The target is a C40 family peptidase from Bacilli, possibly a single domain of a larger protein.

Target sequence: MDGGNFHYGELISEYIGGSGANISGDFKIVLAEIEKYQGWPYKWGGKSPTQGFDCSGLTSWGLKQIGIDLPSYALSQYELTEPIDPSQAQPGDLIFFKGTYQSPDHISHVGFYIDENTMYDSENAGIGYHSWKTPYWQQHFAGIHRVKR

The starting design was a 64-residue minibinder: MTEREARERALEYYEQMRDAVRNGVDAEEAYAKAFKDYLMPFSPIEDPEANYERNIEKLRRLLQ

A model of the two together, with the target as the first chain:
Amino acid sequence: MDGGNFHYGELISEYIGGSGANISGDFKIVLAEIEKYQGWPYKWGGKSPTQGFDCSGLTSWGLKQIGIDLPSYALSQYELTEPIDPSQAQPGDLIFFKGTYQSPDHISHVGFYIDENTMYDSENAGIGYHSWKTPYWQQHFAGIHRVKR
Amino acid sequence: MTEREARERALEYYEQMRDAVRNGVDAEEAYAKAFKDYLMPFSPIEDPEANYERNIEKLRRLLQ
């Protein structure tokens, strides 16, 4: 414990754990796997624990643990999944962003939706729980999609 | 490369980035210097040095 205060990851984890009714059993398996990599740096082109992970490599790896094969490419994940109304989002849906770096693709970033304030993703700050409600992420928001089994 | 080797490499990268930002390099440039062959990170970090120090601590615990 860091002087009686929670650092960001611990607070988010505690909050989510306290509302565990919003996480399906299948997605709990995904989270259990990808939380092993919390704190790791973003690795462009990474899609495995031995390479490290970029945004879509992390989501692809996570979903593979429950038998869902999606390409390790954010635009492909966007195109292969069903757009949903954000008010209907559930833990384990994919959250997408545009224009987070110079790219010819419409979609440039992806993470796992956790709740109305939180995603789990590989980004510049590292792999972990991050707010998607900051001005930066809101400016780049491109939708929430559902993965079908 | 093993997962332990990947964690050791990650620790080295964070130490390099932390040292760079301590010397006045911004976070995007620090990333580019550490990885050399990779696309620049694309999200801002509010306090890069503190962020890197937290990640260094996490990685060191995993390597014990």

The site consisted mostly of target loops: the aromatic-rich stretch from G39 to W44, the segment from N124 to G126, and residues around P49, with helical Y136 nearby. The binder met it with its first and third helices and a long loop, and its Y31 reached in from the second helix. Every structure and binding outcome described here was computed, and none was measured.

## Round 1: Y14W

Y14W was predicted to improve binding and became the baseline. The tyrosine, in the binder's first helix, had hydrogen-bonded to the backbone of target G39 and W40. Tryptophan kept the G39 bond and the contact with P41, and also reached target A125 and G126, so its larger ring probably helped by bridging two loops. Elsewhere, binder K58 gained a hydrogen bond to target Q38, while binder Y31 lost its bond to the target Y42 backbone.

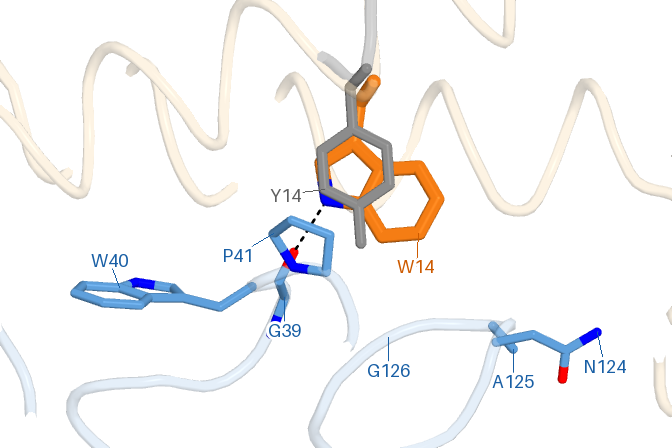
Y14W beside target G39–P41 and N124–G126, with the old side chain gray, the new one orange and target residues blue. Here and below, any dashes link polar atoms that lie close in one sampled model; the text counts only contacts that most of the models share.

## Round 2: I45Y

The I45Y variant was predicted to bind worse and was dropped. Both side chains at this binder loop position lay against target N124 and A125, so the extra bulk found no new partner. Binder F42 lost contact with target N124, and the bond from binder K58 to target Q38 disappeared, suggesting that the ring disturbed the wider fit.

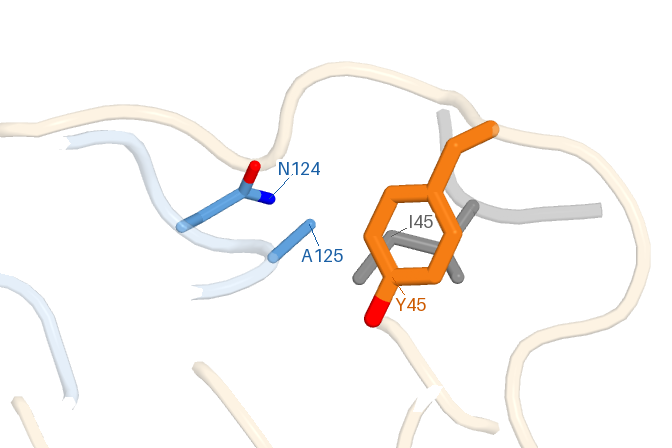
I45Y with target N124 and A125.

## Round 3: Y13M + M40F

Y13M + M40F left predicted binding about the same, and the baseline stayed. In the first helix, methionine only grazed target P41, where tyrosine had rested. In the loop, phenylalanine found no lasting partner, whereas M40 had touched target Y42. Gains elsewhere, including a hydrogen bond from binder R7 to the target K36 backbone, may have offset these losses.

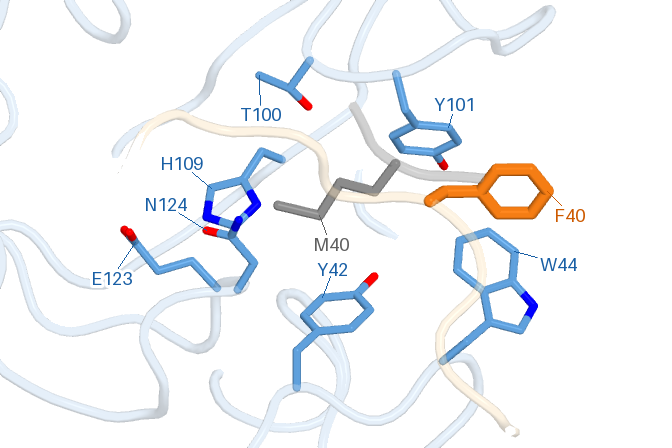
M40F near target Y42, W44, T100 and Y101.

## Round 4: Y13R + F35I

Y13R + F35I was expected to hurt greatly and was discarded. Binder Y13 had leaned on target P41, and binder F35 on target Y42. The variant could not be placed reliably on the target, so its contacts were unknown. Losing both aromatic rings may have cost surface contact or destabilized the binder itself.

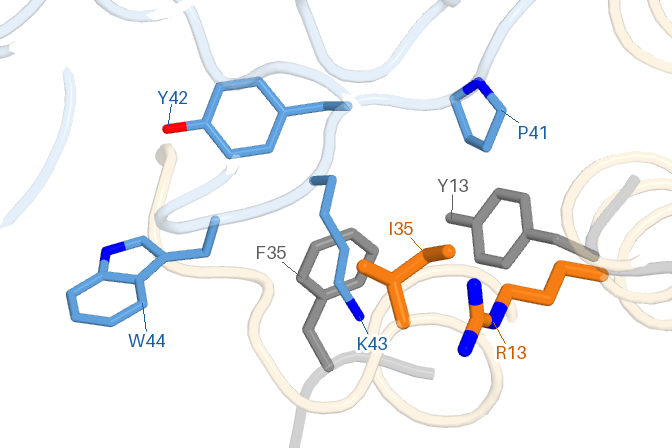
Y13R + F35I laid onto the earlier design's pose, near target P41–W44.

## Round 5: W14Y + K58R

With W14Y + K58R, the binder was predicted to bind far worse, and the baseline held. No dependable arrangement of the complex emerged. The pair removed the tryptophan spanning two target loops and changed the third-helix lysine that bonded to target Q38. Reversing round 1 plausibly contributed, but the starting design had bound the site in its model with Y14, so this was an incomplete explanation.

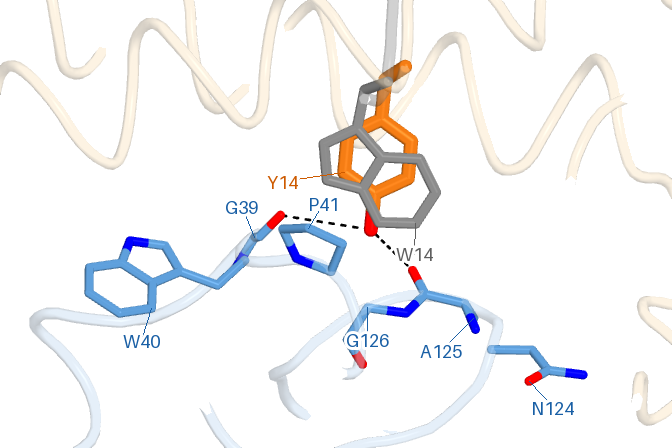
W14Y beside target G39–P41 and N124–G126.

## Round 6: L39M + I45T

L39M + I45T was predicted to impair binding and was not kept. Within the binder loop, M39 made firmer contact with target Y101 than leucine had. However, T45 only brushed target A125, where isoleucine had covered both N124 and A125. The smaller, more polar threonine may have given up more than the methionine gained.

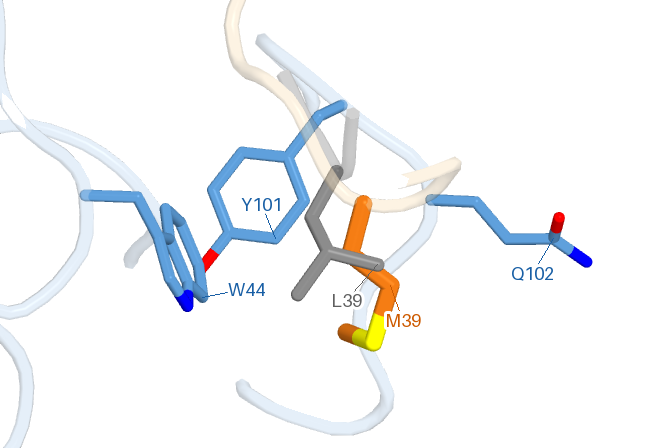
L39M near target W44, Y101 and Q102.

## Round 7: A6F

A6F made no appreciable difference to predicted binding, so alanine stayed. At this first-helix position, alanine had touched only target W40, while phenylalanine also reached T50, Q51 and G52. There was evidently room for a ring, but the broader contact brought no clear benefit in this design.

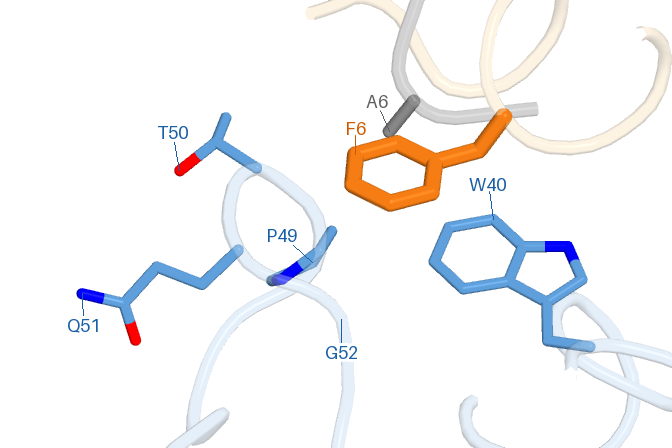
A6F with target W40 and P49–G52.

## Round 8: W14Q + N51I

A large loss of binding was predicted for W14Q + N51I, which was set aside. Its position on the target was too uncertain to read. Binder W14 and third-helix N51 had both touched target A125 and had bonded to the target backbone at G39 and A125, respectively. Glutamine lacks the broad ring and isoleucine cannot form a side-chain hydrogen bond, so either change could have been responsible.

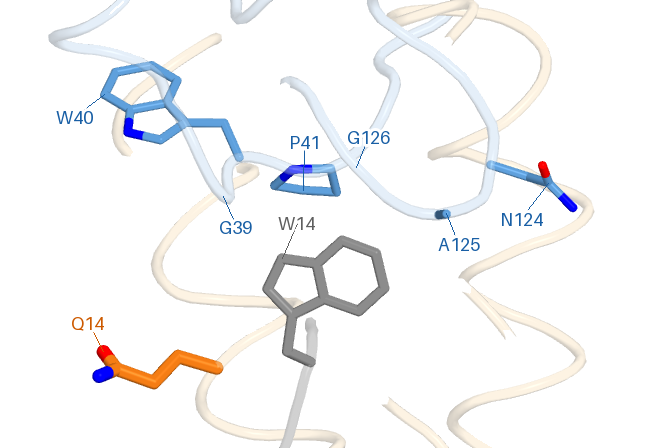
W14Q laid onto the earlier design's pose, beside target G39–P41 and N124–G126.

## Round 9: R7L + K58R

R7L + K58R was expected to help and became the new baseline. Leucine kept the first helix's contact with target W40, offering that ring an uncharged, nonpolar neighbor. Lysine 58 had bonded to target Q38, whereas arginine, with its several hydrogen-bond donors, engaged the backbone of both E35 and Q38. Binder S43 lost a bond to target N124. Either replacement could have supplied the gain, though the result showed that R58 was acceptable in a design retaining W14.

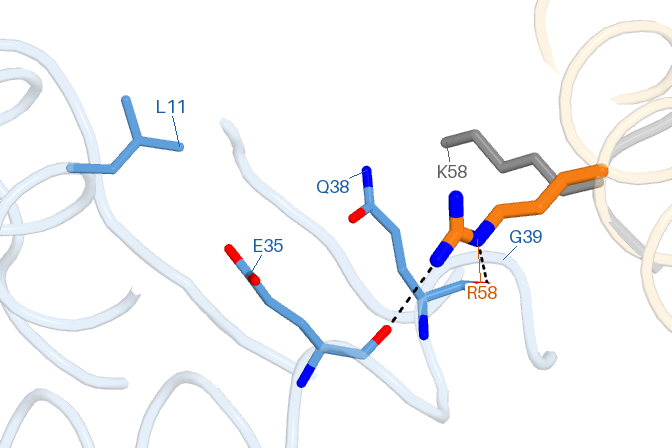
K58R near target E35, Q38 and G39.

## Round 10: A10T + F35W

Predicted binding fell sharply with A10T + F35W, and neither was retained. Binder T10 touched target P41 as alanine had, and binder W35 was as marginal against target Y42 as phenylalanine. Binder A6 and W14, however, both lost contact with target W40. Threonine is branched and less suited to helices, so it may have shifted the first helix, although the bulkier W35 could also have been the cause.

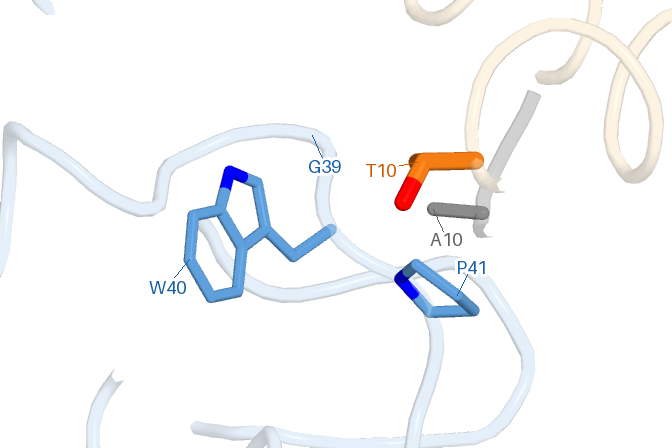
A10T beside target G39, W40 and P41.

## Round 11: F35L + I45M

F35L + I45M was predicted to bind about as well as the baseline, which remained in place. Binder L35 lost an already faint contact with target Y42. Binder M45 kept target A125 but not N124, to which binder S43 regained a hydrogen bond. Both positions appeared to tolerate these medium-sized nonpolar side chains.

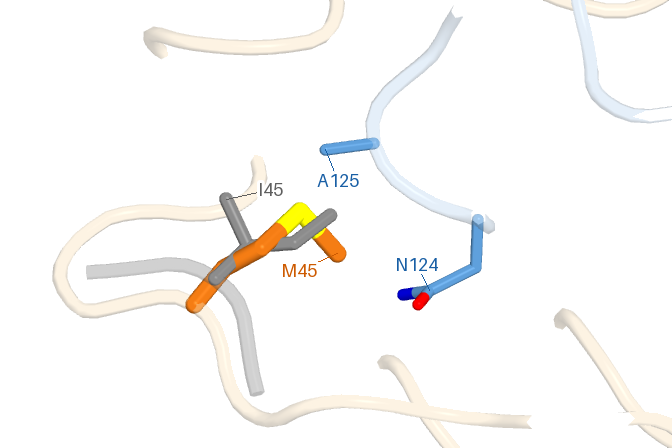
I45M with target N124 and A125.

## Round 12: A6F + S43G

The A6F + S43G variant was predicted to bind better and took over as the baseline. Binder F6 touched target W40, K43, Q51 and G52, where alanine had touched W40 and T50. In the binder loop, glycine gave up serine's contacts with target Y136 and W137, but its backbone bonded to Y136 as well as N124. Binder D37 also gained a backbone-to-backbone bond with target W44. Since A6F alone had been neutral on an earlier baseline, glycine seemed the likelier contributor, perhaps by letting the loop settle closer.

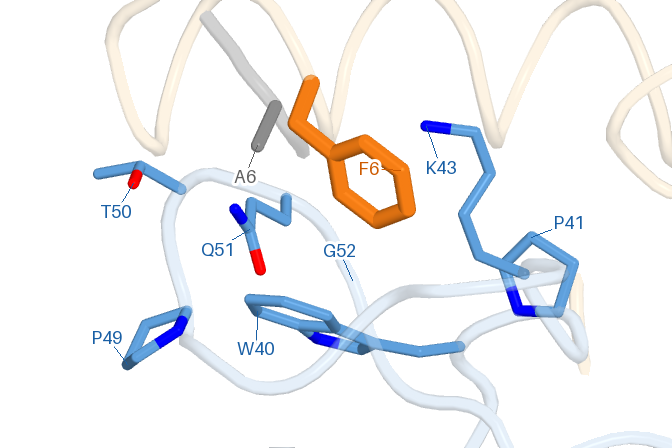
A6F with target W40, P41, K43 and P49–G52.

## Round 13: E3L + D37A

E3L + D37A was predicted to impair binding severely and was abandoned. Binder L3 touched target W40 just as glutamate had. Binder A37 lost both the contact with target K43 and the backbone bond with target W44, and binder F6 and W14 lost some contacts too. Aspartate's negative charge beside the lysine may have helped position the loop, though its role was not separated from that of E3.

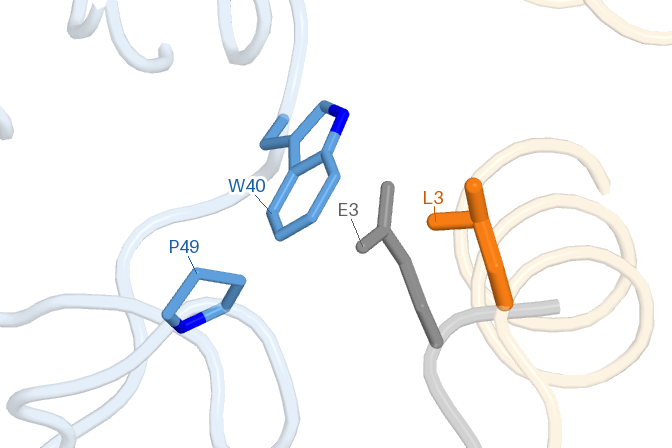
E3L near target W40 and P49.

## Round 14: L39P + M40A

L39P + M40A was expected to hurt, so the baseline was unchanged. Binder P39 reached target W44, whereas leucine had lacked a stable partner. Binder A40 kept only target Y42 from methionine's aromatic neighbors Y42, W44 and Y101, and binder D37 lost its hold on target K43 and W44. A rigid proline next to a shortened side chain probably reshaped the loop.

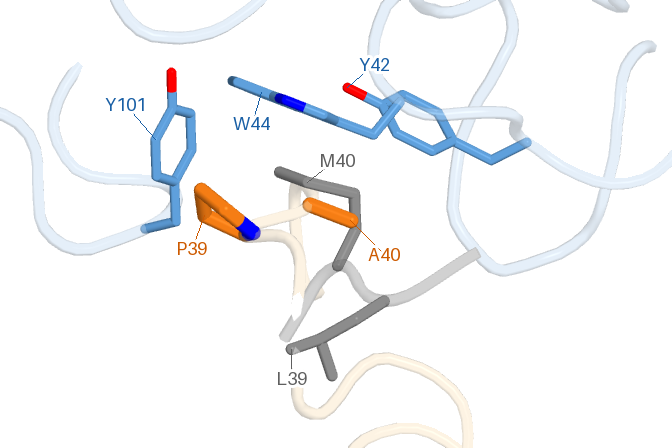
L39P + M40A among target Y42, W44 and Y101.

## Round 15: G43S

Restoring serine with G43S was predicted to weaken binding, and glycine was kept. Serine again touched target Y136 and W137, but the backbone bond to Y136 vanished, as did binder D37's contacts with target K43 and W44. Because F6 was still present, this round isolated the value of glycine, which probably allowed a loop shape that serine disfavored.

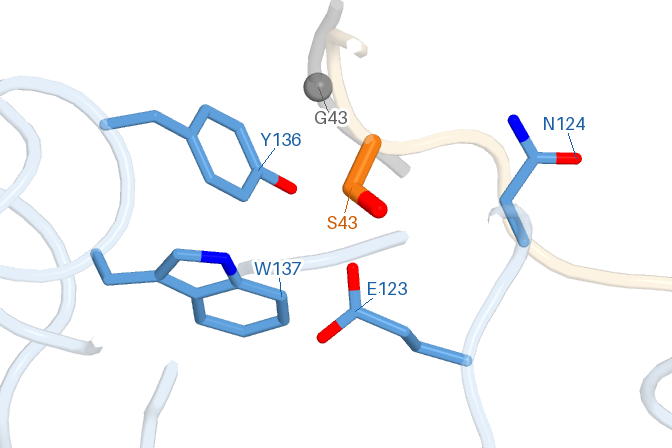
G43S near target E123, N124, Y136 and W137.

## Round 16: L39P + F42M

L39P + F42M was predicted to bind much worse and was not adopted. Binder F42 had nestled among target Y42, T100, H109, E123 and N124, whereas methionine showed only a backbone bond with T100. Binder P39 gained contacts with target W44 and Y101, but binder D37 again lost target K43. Removing the ring was a plausible cause, although proline had also been present in the unfavorable round 14.

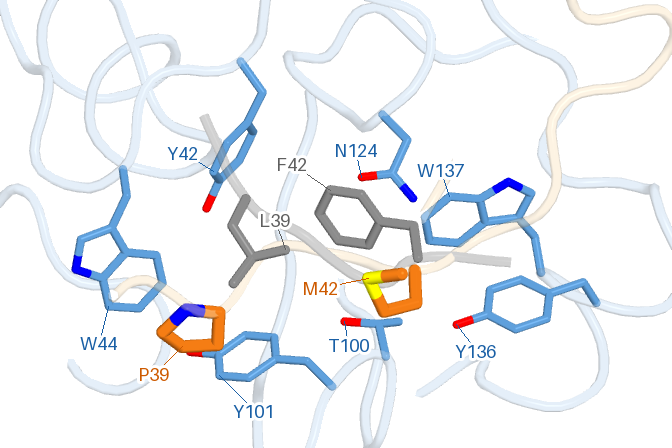
L39P + F42M near target Y42, W44, T100, Y101 and N124.

## The resulting design

The best design was the round 12 baseline, carrying A6F + R7L + Y14W + S43G + K58R. It was predicted to bind far better than the start, with a confidently modelled interface.

Final sequence: MTEREFLERALEYWEQMRDAVRNGVDAEEAYAKAFKDYLMPFGPIEDPEANYERNIERLRRLLQ

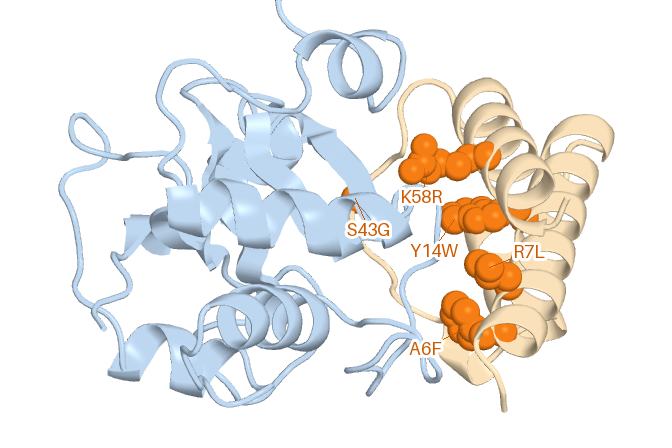
The final complex, with the target pale blue, the binder pale orange and side chains that differ from the start as orange spheres.

## What the target wants

The predictions favored a first helix that covered target W40 and P41. Tryptophan at binder position 14, spanning target G39 and A125, had the most direct support. The best design surrounded it with small A10, nonpolar L7 and aromatic Y13 and F6, although F6 showed no benefit alone. From the third helix, the polar side chains N51, N55 and R58 hydrogen-bonded to the target backbone at A125, E35 and Q38.

In the binder loop, the predictions favored glycine at 43, bonding through its backbone to target N124 and Y136, and a medium-sized nonpolar residue at 45. With less certainty, since the evidence came from paired replacements, they favored aspartate at 37 beside target K43, methionine at 40 among the target's aromatics, and phenylalanine at 42 against target Y42 and H109.

The changes to avoid, by these predictions, were serine at 43 and tyrosine at 45. Proline at 39, threonine at 10 or 45, arginine at 13 and loss of W14 or N51 were also suspect, as each appeared only in pairs predicted to bind worse.